The target was a YCII-related domain-containing protein from Chloroflexota.

Target sequence: MGSFSEVPLPDFIYLIHPLREGFFENPTEEENTAMEEHFQYLKTGMHTGQVVLAGPCLDDTFGLVVFQAQDETSAHAFMMEDPSIQKNVMMAELHPFRISLLGTR

Starting antibody Fv, with VH and VL each numbered sequentially: VH: EVQLVQSGAEVKKPGESLRISCKGSGYDFTAFYIEWVRQMPGKGLEWMGDIFPRNSNINYSPSFQGHVTISADKSISTAYLQWSSLKASDTAMYYCARTDLKGPRSLPYWGQGTLVTVSS VL: DIVMTQTPLSLPVTPGEPASISCKSSQSLLIKWYNKNLLTWYLQKPGQSPQLLIYWASKRASGVPDRFSGSGSGTDFTLKISRVEAEDVGVYYCQNNFKRPLTFGQGTKLEIK

Structure prediction before any mutation:
Amino acid sequence: MGSFSEVPLPDFIYLIHPLREGFFENPTEEENTAMEEHFQYLKTGMHTGQVVLAGPCLDDTFGLVVFQAQDETSAHAFMMEDPSIQKNVMMAELHPFRISLLGTR
Amino acid sequence: EVQLVQSGAEVKKPGESLRISCKGSGYDFTAFYIEWVRQMPGKGLEWMGDIFPRNSNINYSPSFQGHVTISADKSISTAYLQWSSLKASDTAMYYCARTDLKGPRSLPYWGQGTLVTVSS
Amino acid sequence: DIVMTQTPLSLPVTPGEPASISCKSSQSLLIKWYNKNLLTWYLQKPGQSPQLLIYWASKRASGVPDRFSGSGSGTDFTLKISRVEAEDVGVYYCQNNFKRPLTFGQGTKLEIK
Repeated sequence: MGSFSEVPLPDFIYLIHPLREGFFENPTEEENTAMEEHFQYLKTGMHTGQVVLAGPCLDDTFGLVVFQAQDETSAHAFMMEDPSIQKNVMMAELHPFRISLLGTR
Repeated sequence: EVQLVQSGAEVKKPGESLRISCKGSGYDFTAFYIEWVRQMPGKGLEWMGDIFPRNSNINYSPSFQGHVTISADKSISTAYLQWSSLKASDTAMYYCARTDLKGPRSLPYWGQGTLVTVSS
Repeated sequence: DIVMTQTPLSLPVTPGEPASISCKSSQSLLIKWYNKNLLTWYLQKPGQSPQLLIYWASKRASGVPDRFSGSGSGTDFTLKISRVEAEDVGVYYCQNNFKRPLTFGQGTKLEIK
């Protein structure tokens, strides 16, 4: 069953960018559906405590997901299961990360 | 060590079914796409499709859609490529390969290949 | 589908001399805001599985000698070998990693003359 590590789970980020140049101006129906699934995927991750924060840059540069995973392989799997990536709407890149400061809102 | 070990060579007749396998070891099999690549005798490489075993996300090249079936069994770390009715034109070497950890879809790990020969 | 076109298809070289292989794609492979080209090069030596050489158009994979270099952007890419060695013989493939289907070029057979 689930057990806790004596140390906090490592942090990671992944950045997402649309593959198609017209995505922001005129997304296709398929693209909109994939992004709705993407939102639900991250929302589920938020409810389970795996996702710390997520959101798009409002200047259309990238989306960001800050999350926790056991190791880089687990982080990669979490990223690659994202529907926006699996459906070839977004490209993503994974980076190990450290949340050095986290405010409250 | 990451390894992909494919099933042995096959000699079949047109109309027969076939399933070939690719077993991954030395890594979390469910965490990476497995890609299938065909190489017809004396020809180049052709991307056939891929699968992400964790959630069974499967994608086919249009040239292969409806002609082959890609699947995986996570419990034994194995991906499959399957035909319900082979044709002589299916004679080829078939490779499986695993994608990169960092996400560029490059293929740093390849199986040894499975030679499928289909002749009357 | 993105069509990948390699030239030349056959490349005889003298050992110690440079070699250059062109790969052109029918659509841009550049992710503009990352400035990354999703283009990969492989070498298939005789009787072997393909092996990764270059990813992101220009980044050498682990263990690949520095005599191999990749360049280019958008639709035009080049693989160069600064000094060909006997072990470099085989067929070189470029591959589109931008979107599915993840198509390959036709291959360039490098031979020692």

All structures and effects on binding were predicted in silico, and none was measured.

## Step 1: VH P108A/VL I31V

VH Pro108 made no steady contact with the target, and VL Ile31 only grazed target Leu19 and Met91. With alanine and valine in their places, the design ranked better and became the running best. VL Val31 settled against target Met91 and VL Trp33 reached target Leu15, although VH lost contacts with target Ala77 and a hydrogen bond to target His76. The shorter valine may have let its loop fit more closely, but neither substitution was tested alone.

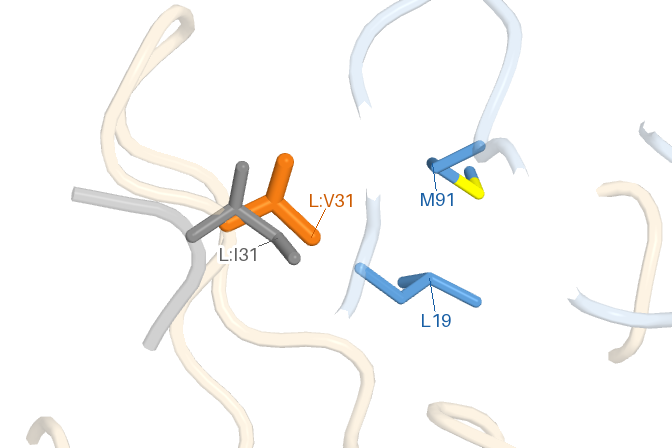
VL I31V beside target Leu19 and Met91, with the old side chain gray, the new one orange and target residues blue. The close-ups each come from a single predicted structure, whose polar contacts are dashed; the text goes by what most predictions agree on, which may be fewer bonds.

## Step 2: VH L101F/VL R100F

Phenylalanine replaced both VH Leu101, which lay against target Glu72 and His76, and VL Arg100, which hydrogen-bonded to the backbone of target Gln86 and, through its own backbone, to target Asn88. The pair ranked far worse than the running best and was dropped. The antibody could not be placed reliably on the target. Added bulk in VH or the loss of arginine's hydrogen-bond donors could have been responsible.

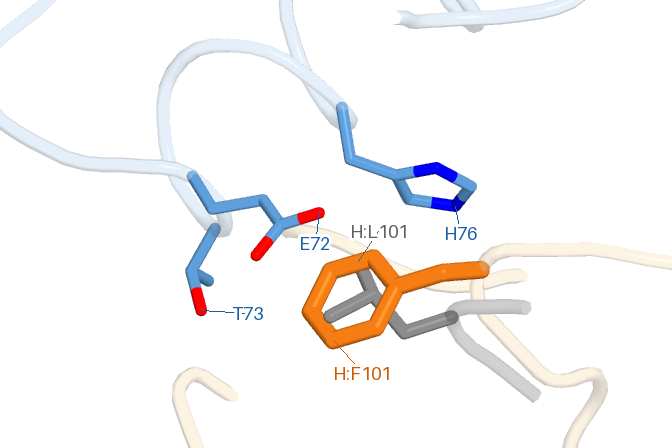
VH L101F with target Glu72, Thr73 and His76.

## Step 3: VL K32W/K36P

VL Lys32 formed a salt bridge with target Glu21, while VL Lys36 brushed target Glu93. The variant carrying tryptophan and proline underperformed in silico and was set aside. VL Trp32 spread over target Arg20, Glu21, Phe24 and Asp60, and VL Pro36 just reached target Met91. The broader contact may not have repaid the lost salt bridge, or proline may have strained the loop.

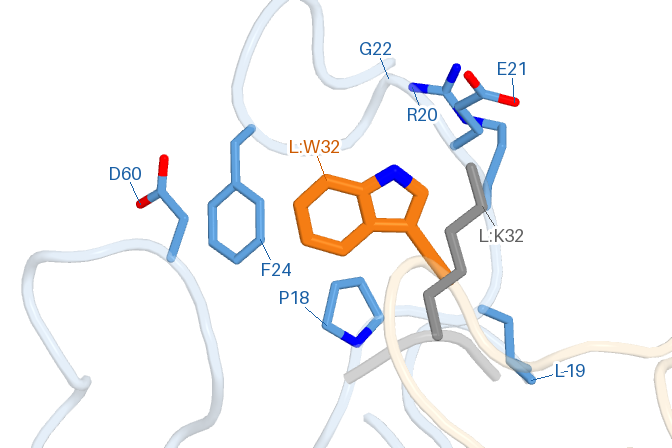
VL K32W near target Arg20, Glu21, Phe24 and Asp60, with the old binder laid onto the new pose.

## Step 4: VH R105H/VL Y34E

VH Arg105 hydrogen-bonded to target Asn88, and VL Tyr34 rested on target Met91 and Glu93. Changing them to histidine and glutamate left the ranking about the same, so the running best stood. VH His105 had no lasting contact. VL Glu34 gained a hydrogen bond to target His17 but put its negative charge near target Glu93, so gains and losses may have cancelled.

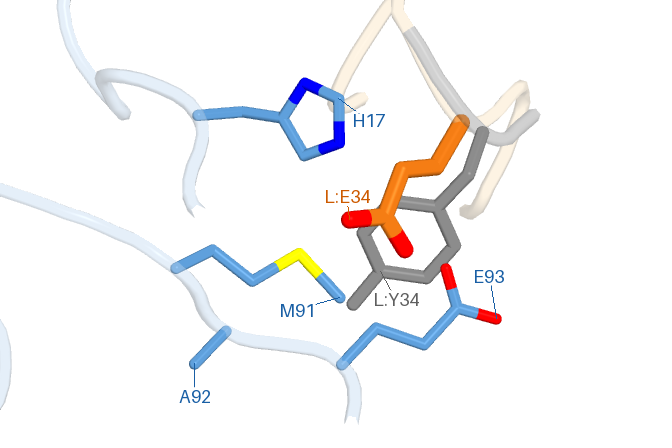
VL Y34E with target His17, Met91, Ala92 and Glu93.

## Step 5: VH Y33N/F52Y/P104N

VH Tyr33, Phe52 and Pro104 all touched target Met80. The tyrosine also hydrogen-bonded to target Gln86, and the phenylalanine met target Ala77 and Glu81. This triple substitution was predicted to bind far worse and was discarded. No dependable model of the complex emerged. All three replacements were more polar, which plausibly spoiled the hydrophobic cover over the methionine.

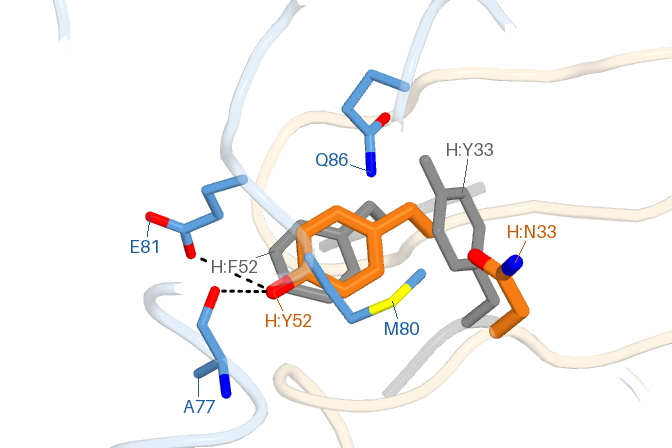
VH Y33N/F52Y with target Ala77, Met80, Glu81 and Gln86.

## Step 6: VH F52M/VL F98Y/VL R100H

VH Phe52 covered target Ala77, Met80 and Glu81, VL Phe98 touched target Leu19, and VL Arg100 bonded to target Gln86 and Asn88. Substituting methionine, tyrosine and histidine produced a design that ranked far worse and went no further. Its position on the target was uncertain. With three contact sites changed together, no single one could be blamed.

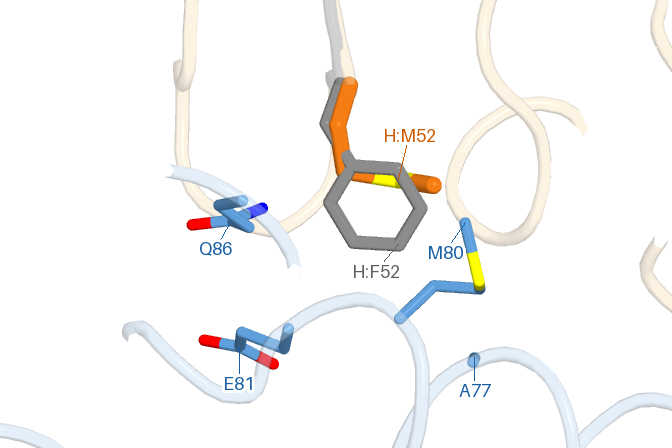
VH F52M near target Ala77, Met80, Glu81 and Gln86, with the variant laid onto the earlier design's pose.

## Step 7: VH R54S/R105S

Serines replaced VH Arg54, which lay against target Glu81, and VH Arg105, the hydrogen-bond partner of target Asn88. The variant underperformed heavily in silico and was not kept. Its contacts could not be assigned with confidence. Serine was probably too short to reach either partner, and removing two positive charges may have reduced attraction to the acidic site.

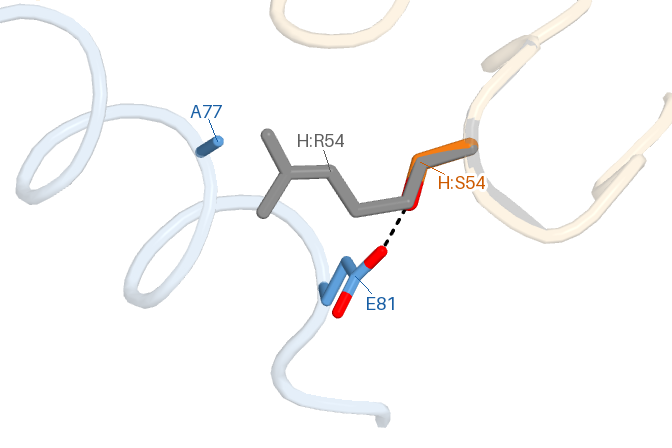
VH R54S with target Ala77 and Glu81.

## Step 8: VH D28E/VL L38I

VH Asp28 skimmed target Thr73, and VL Leu38 leaned on target Met91. With glutamate and isoleucine, the design was predicted to bind about as well as the running best, which stayed in place. Each new residue repeated its predecessor's contact, as might be expected when charge and hydrophobicity are conserved.

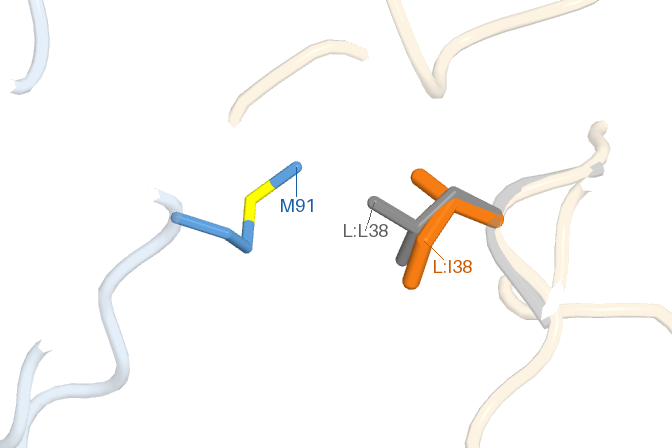
VL L38I beside target Met91.

## Step 9: VL F98V

Valine replaced VL Phe98, whose ring rested on target Leu19. The ranking was essentially unchanged, and the substitution was not adopted. VL Val98 gave up that contact but made a backbone hydrogen bond to target Asn88, while several other contacts shifted. The ring therefore seemed dispensable in this setting.

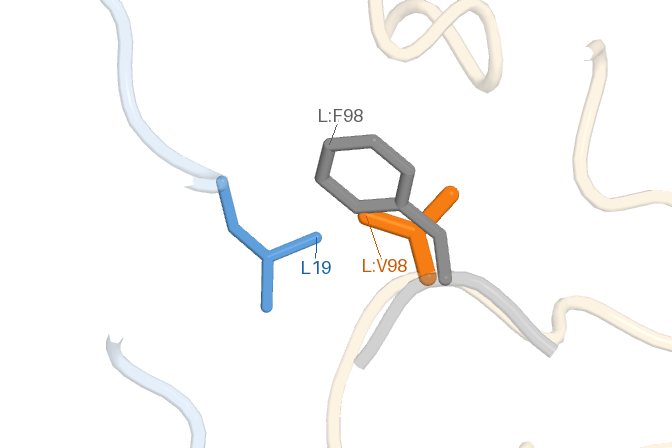
VL F98V beside target Leu19.

## Step 10: VH G103I

VH Gly103, in CDR-H3, had no regular partner on the target. The isoleucine variant outperformed the running best in silico and took its place. VH Ile103 had no steady contact either, but neighboring VH Pro104 now met target Met91. A branched residue restricts the backbone far more than glycine does, so the benefit may have come from shaping the loop.

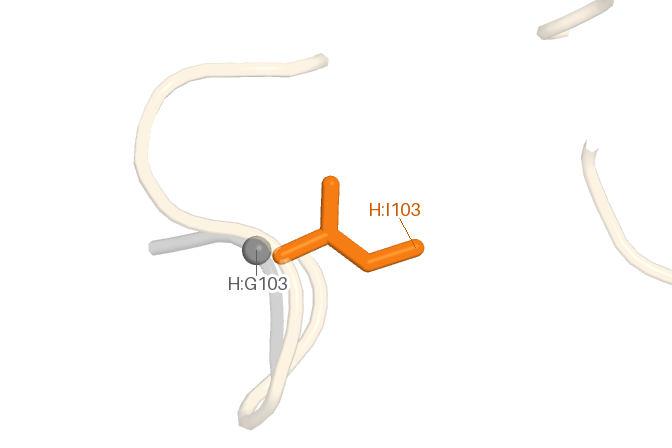
VH G103I, with no target residue close enough to be drawn.

## Step 11: VL L30F/Y34K/A61F

Of these three VL residues, only Tyr34 steadily touched the target, at Met91 and Glu93. Lysine there, with phenylalanines replacing VL Leu30 and Ala61, ranked about level with the running best and was not carried forward. VL Lys34 kept both contacts and hydrogen-bonded to the backbone of target Ala92, while neither phenylalanine engaged the target. Losses elsewhere, including the salt bridge from VL Lys32 to target Glu21, may have offset the gains.

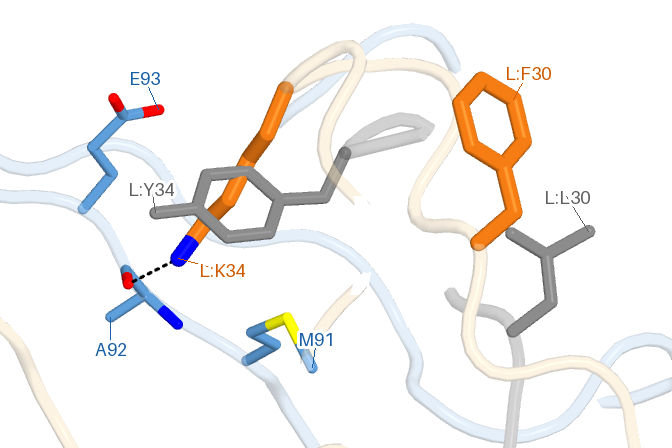
VL L30F/Y34K with target Met91, Ala92 and Glu93.

## Step 12: VH A31S/N55K/R105T

VH Ala31 touched target Ala77, VH Asn55 lay against target Glu81 and hydrogen-bonded to target Gln86, and VH Arg105 bonded to target Asn88. The combination was predicted to bind far worse and was rejected. It yielded no trustworthy binding geometry. Although lysine could complement the nearby glutamate, it may have been too long to reproduce asparagine's hydrogen bond. The other substitutions could also have contributed.

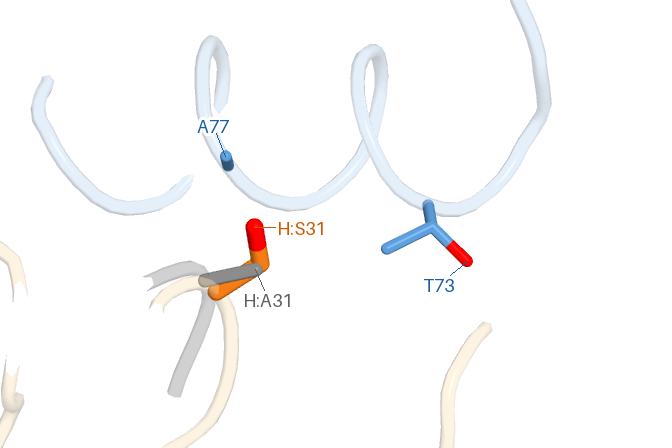
VH A31S with target Thr73 and Ala77.

## Step 13: VH N55Q/VL F98V

Glutamine lengthened VH Asn55, the partner of target Glu81 and Gln86, by one methylene group. Valine replaced VL Phe98, which touched target Leu19 and now made a backbone hydrogen bond to target Asn88. The design ranked far worse, leaving the running best unchanged, and its placement was unresolved. Because VL F98V alone had been neutral, suspicion fell on the longer amide, although that earlier test lacked VH Ile103.

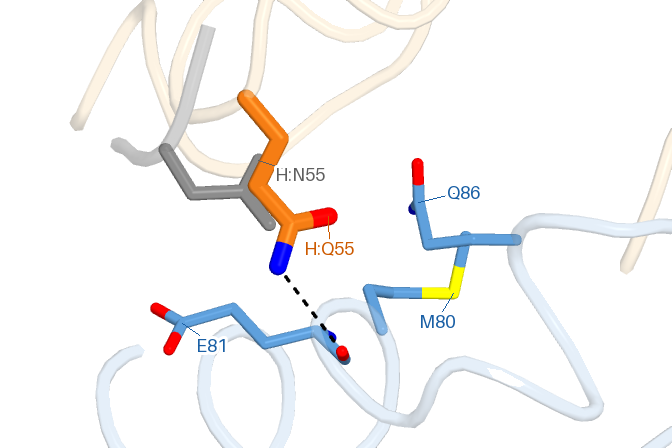
VH N55Q with target Met80, Glu81 and Gln86.

## Step 14: VH Y33R

VH Tyr33 pressed against target Met80 and hydrogen-bonded to target Gln86. Arginine at this position underperformed by a wide margin in silico and was dropped. VH Arg33 made only glancing contact with either residue. Tyrosine apparently suited the site because it combined a ring for the methionine with a well-placed hydroxyl for the glutamine.

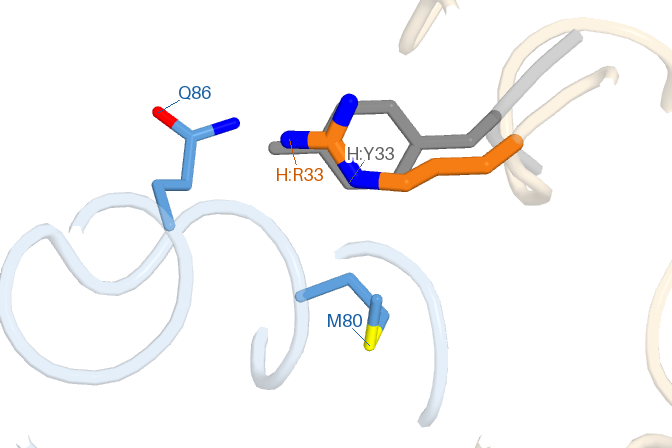
VH Y33R with target Met80 and Gln86.

## Step 15: VL Y34K/A61F/N97S

VL Tyr34 lay on target Met91 and Glu93, whereas VL Ala61 and Asn97 had no persistent contacts. With lysine, phenylalanine and serine, the design was predicted to bind better and became the running best. VL Lys34 and the existing VL Lys36 both formed salt bridges with target Glu93. VL Phe61 and Ser97 made no steady contact, and VH Arg105 lost its bond to target Asn88.

Charge pairing probably helped, but VL Y34K/A61F had brought no net gain in step 11. Adding VL N97S or keeping VL Leu30 may have positioned the lysines more favorably.

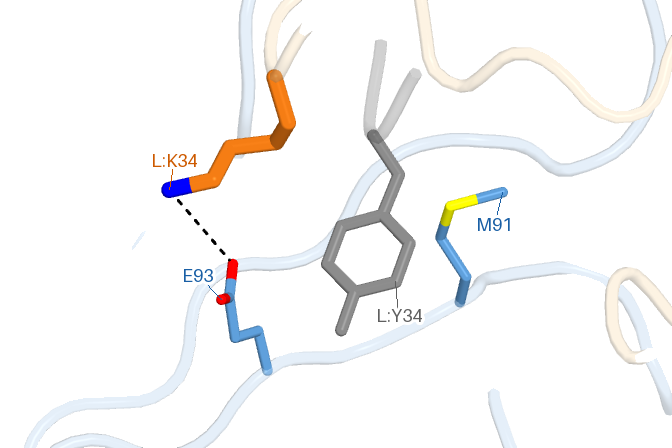
VL Y34K with target Met91 and Glu93.

## Step 16: VL R100H

VL Arg100 hydrogen-bonded to the backbone of target Gln86 and held target Asn88 through packing and a backbone hydrogen bond. Histidine in its place ranked far worse and was not retained. VL His100 scarcely reached target Asn88, and VH Tyr33 also lost its bond to target Gln86. Arginine's length and hydrogen-bond donors seemed to secure this end of the target helix.

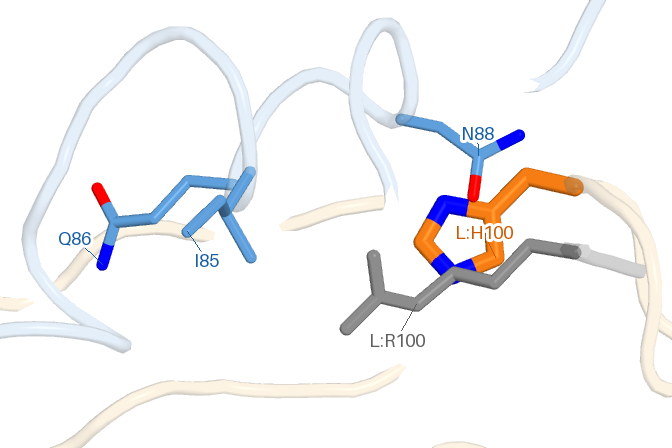
VL R100H with target Ile85, Gln86 and Asn88.

## Step 17: VH Y33H/VL R100Y

Both VH Tyr33 and VL Arg100 hydrogen-bonded to target Gln86, and they also contacted target Met80 and Asn88, respectively. With histidine and tyrosine, predicted binding was far worse, and the running best stood. VH His33 only grazed its partners, while VL Tyr100 rested on target Asn88 without either of arginine's hydrogen bonds. Aromatic rings alone apparently could not replace the polar network.

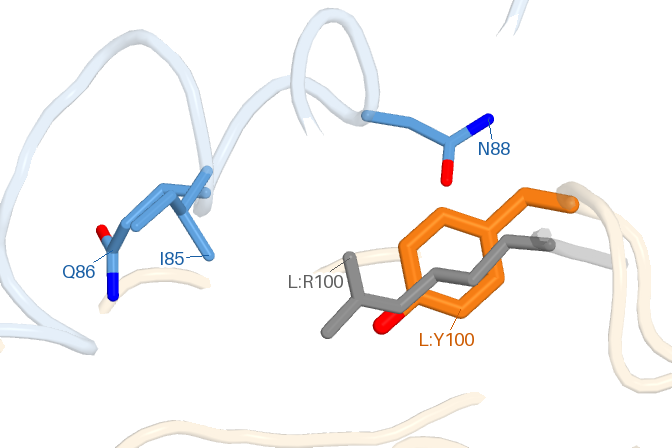
VL R100Y with target Ile85, Gln86 and Asn88.

## The resulting design

The overall best came from step 15 and carried VH G103I/P108A and VL I31V/Y34K/A61F/N97S. It ranked far better than the start, and its interface was predicted with moderate confidence.

Final sequence: VH: EVQLVQSGAEVKKPGESLRISCKGSGYDFTAFYIEWVRQMPGKGLEWMGDIFPRNSNINYSPSFQGHVTISADKSISTAYLQWSSLKASDTAMYYCARTDLKIPRSLAYWGQGTLVTVSS VL: DIVMTQTPLSLPVTPGEPASISCKSSQSLLVKWKNKNLLTWYLQKPGQSPQLLIYWASKRFSGVPDRFSGSGSGTDFTLKISRVEAEDVGVYYCQNSFKRPLTFGQGTKLEIK

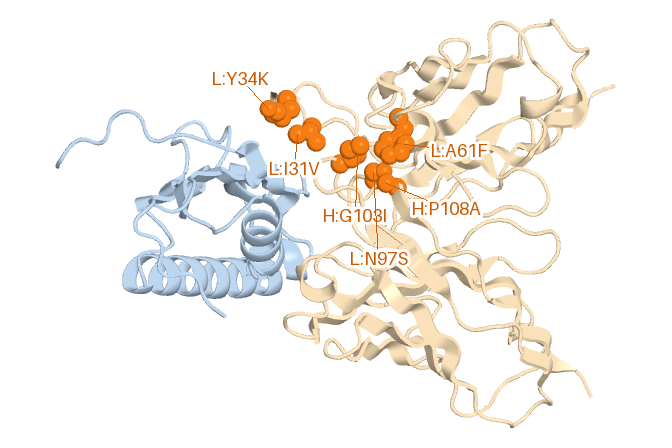
The whole final complex, with the target pale blue, the binder pale orange and side chains that differ from the start as orange spheres.

## What the target wanted

Around target Met80, Glu81, Gln86 and Asn88, the predictions favored aromatic packing combined with well-placed hydrogen bonds. The clearest evidence was for tyrosine at VH 33 and arginine at VL 100, where single substitutions were very costly. Keeping VH Phe52, Arg54 and Asn55 there, and VH Leu101 against target Glu72 and His76, was also favored, though these were changed only in combinations.

At the target's glutamates, the predictions favored positive partners: VL Lys32 for Glu21, and VL Lys34 and Lys36 for Glu93, with the benefit of VL Lys34 depending on its context. The favored design also had a compact hydrophobic residue at VL 31 against target Met91, and isoleucine instead of glycine at VH 103.

The predictions argued against making the cover over target Met80 more polar, disturbing the hydrogen bonds to target Gln86, or trading the VL lysines for bulk and rigidity.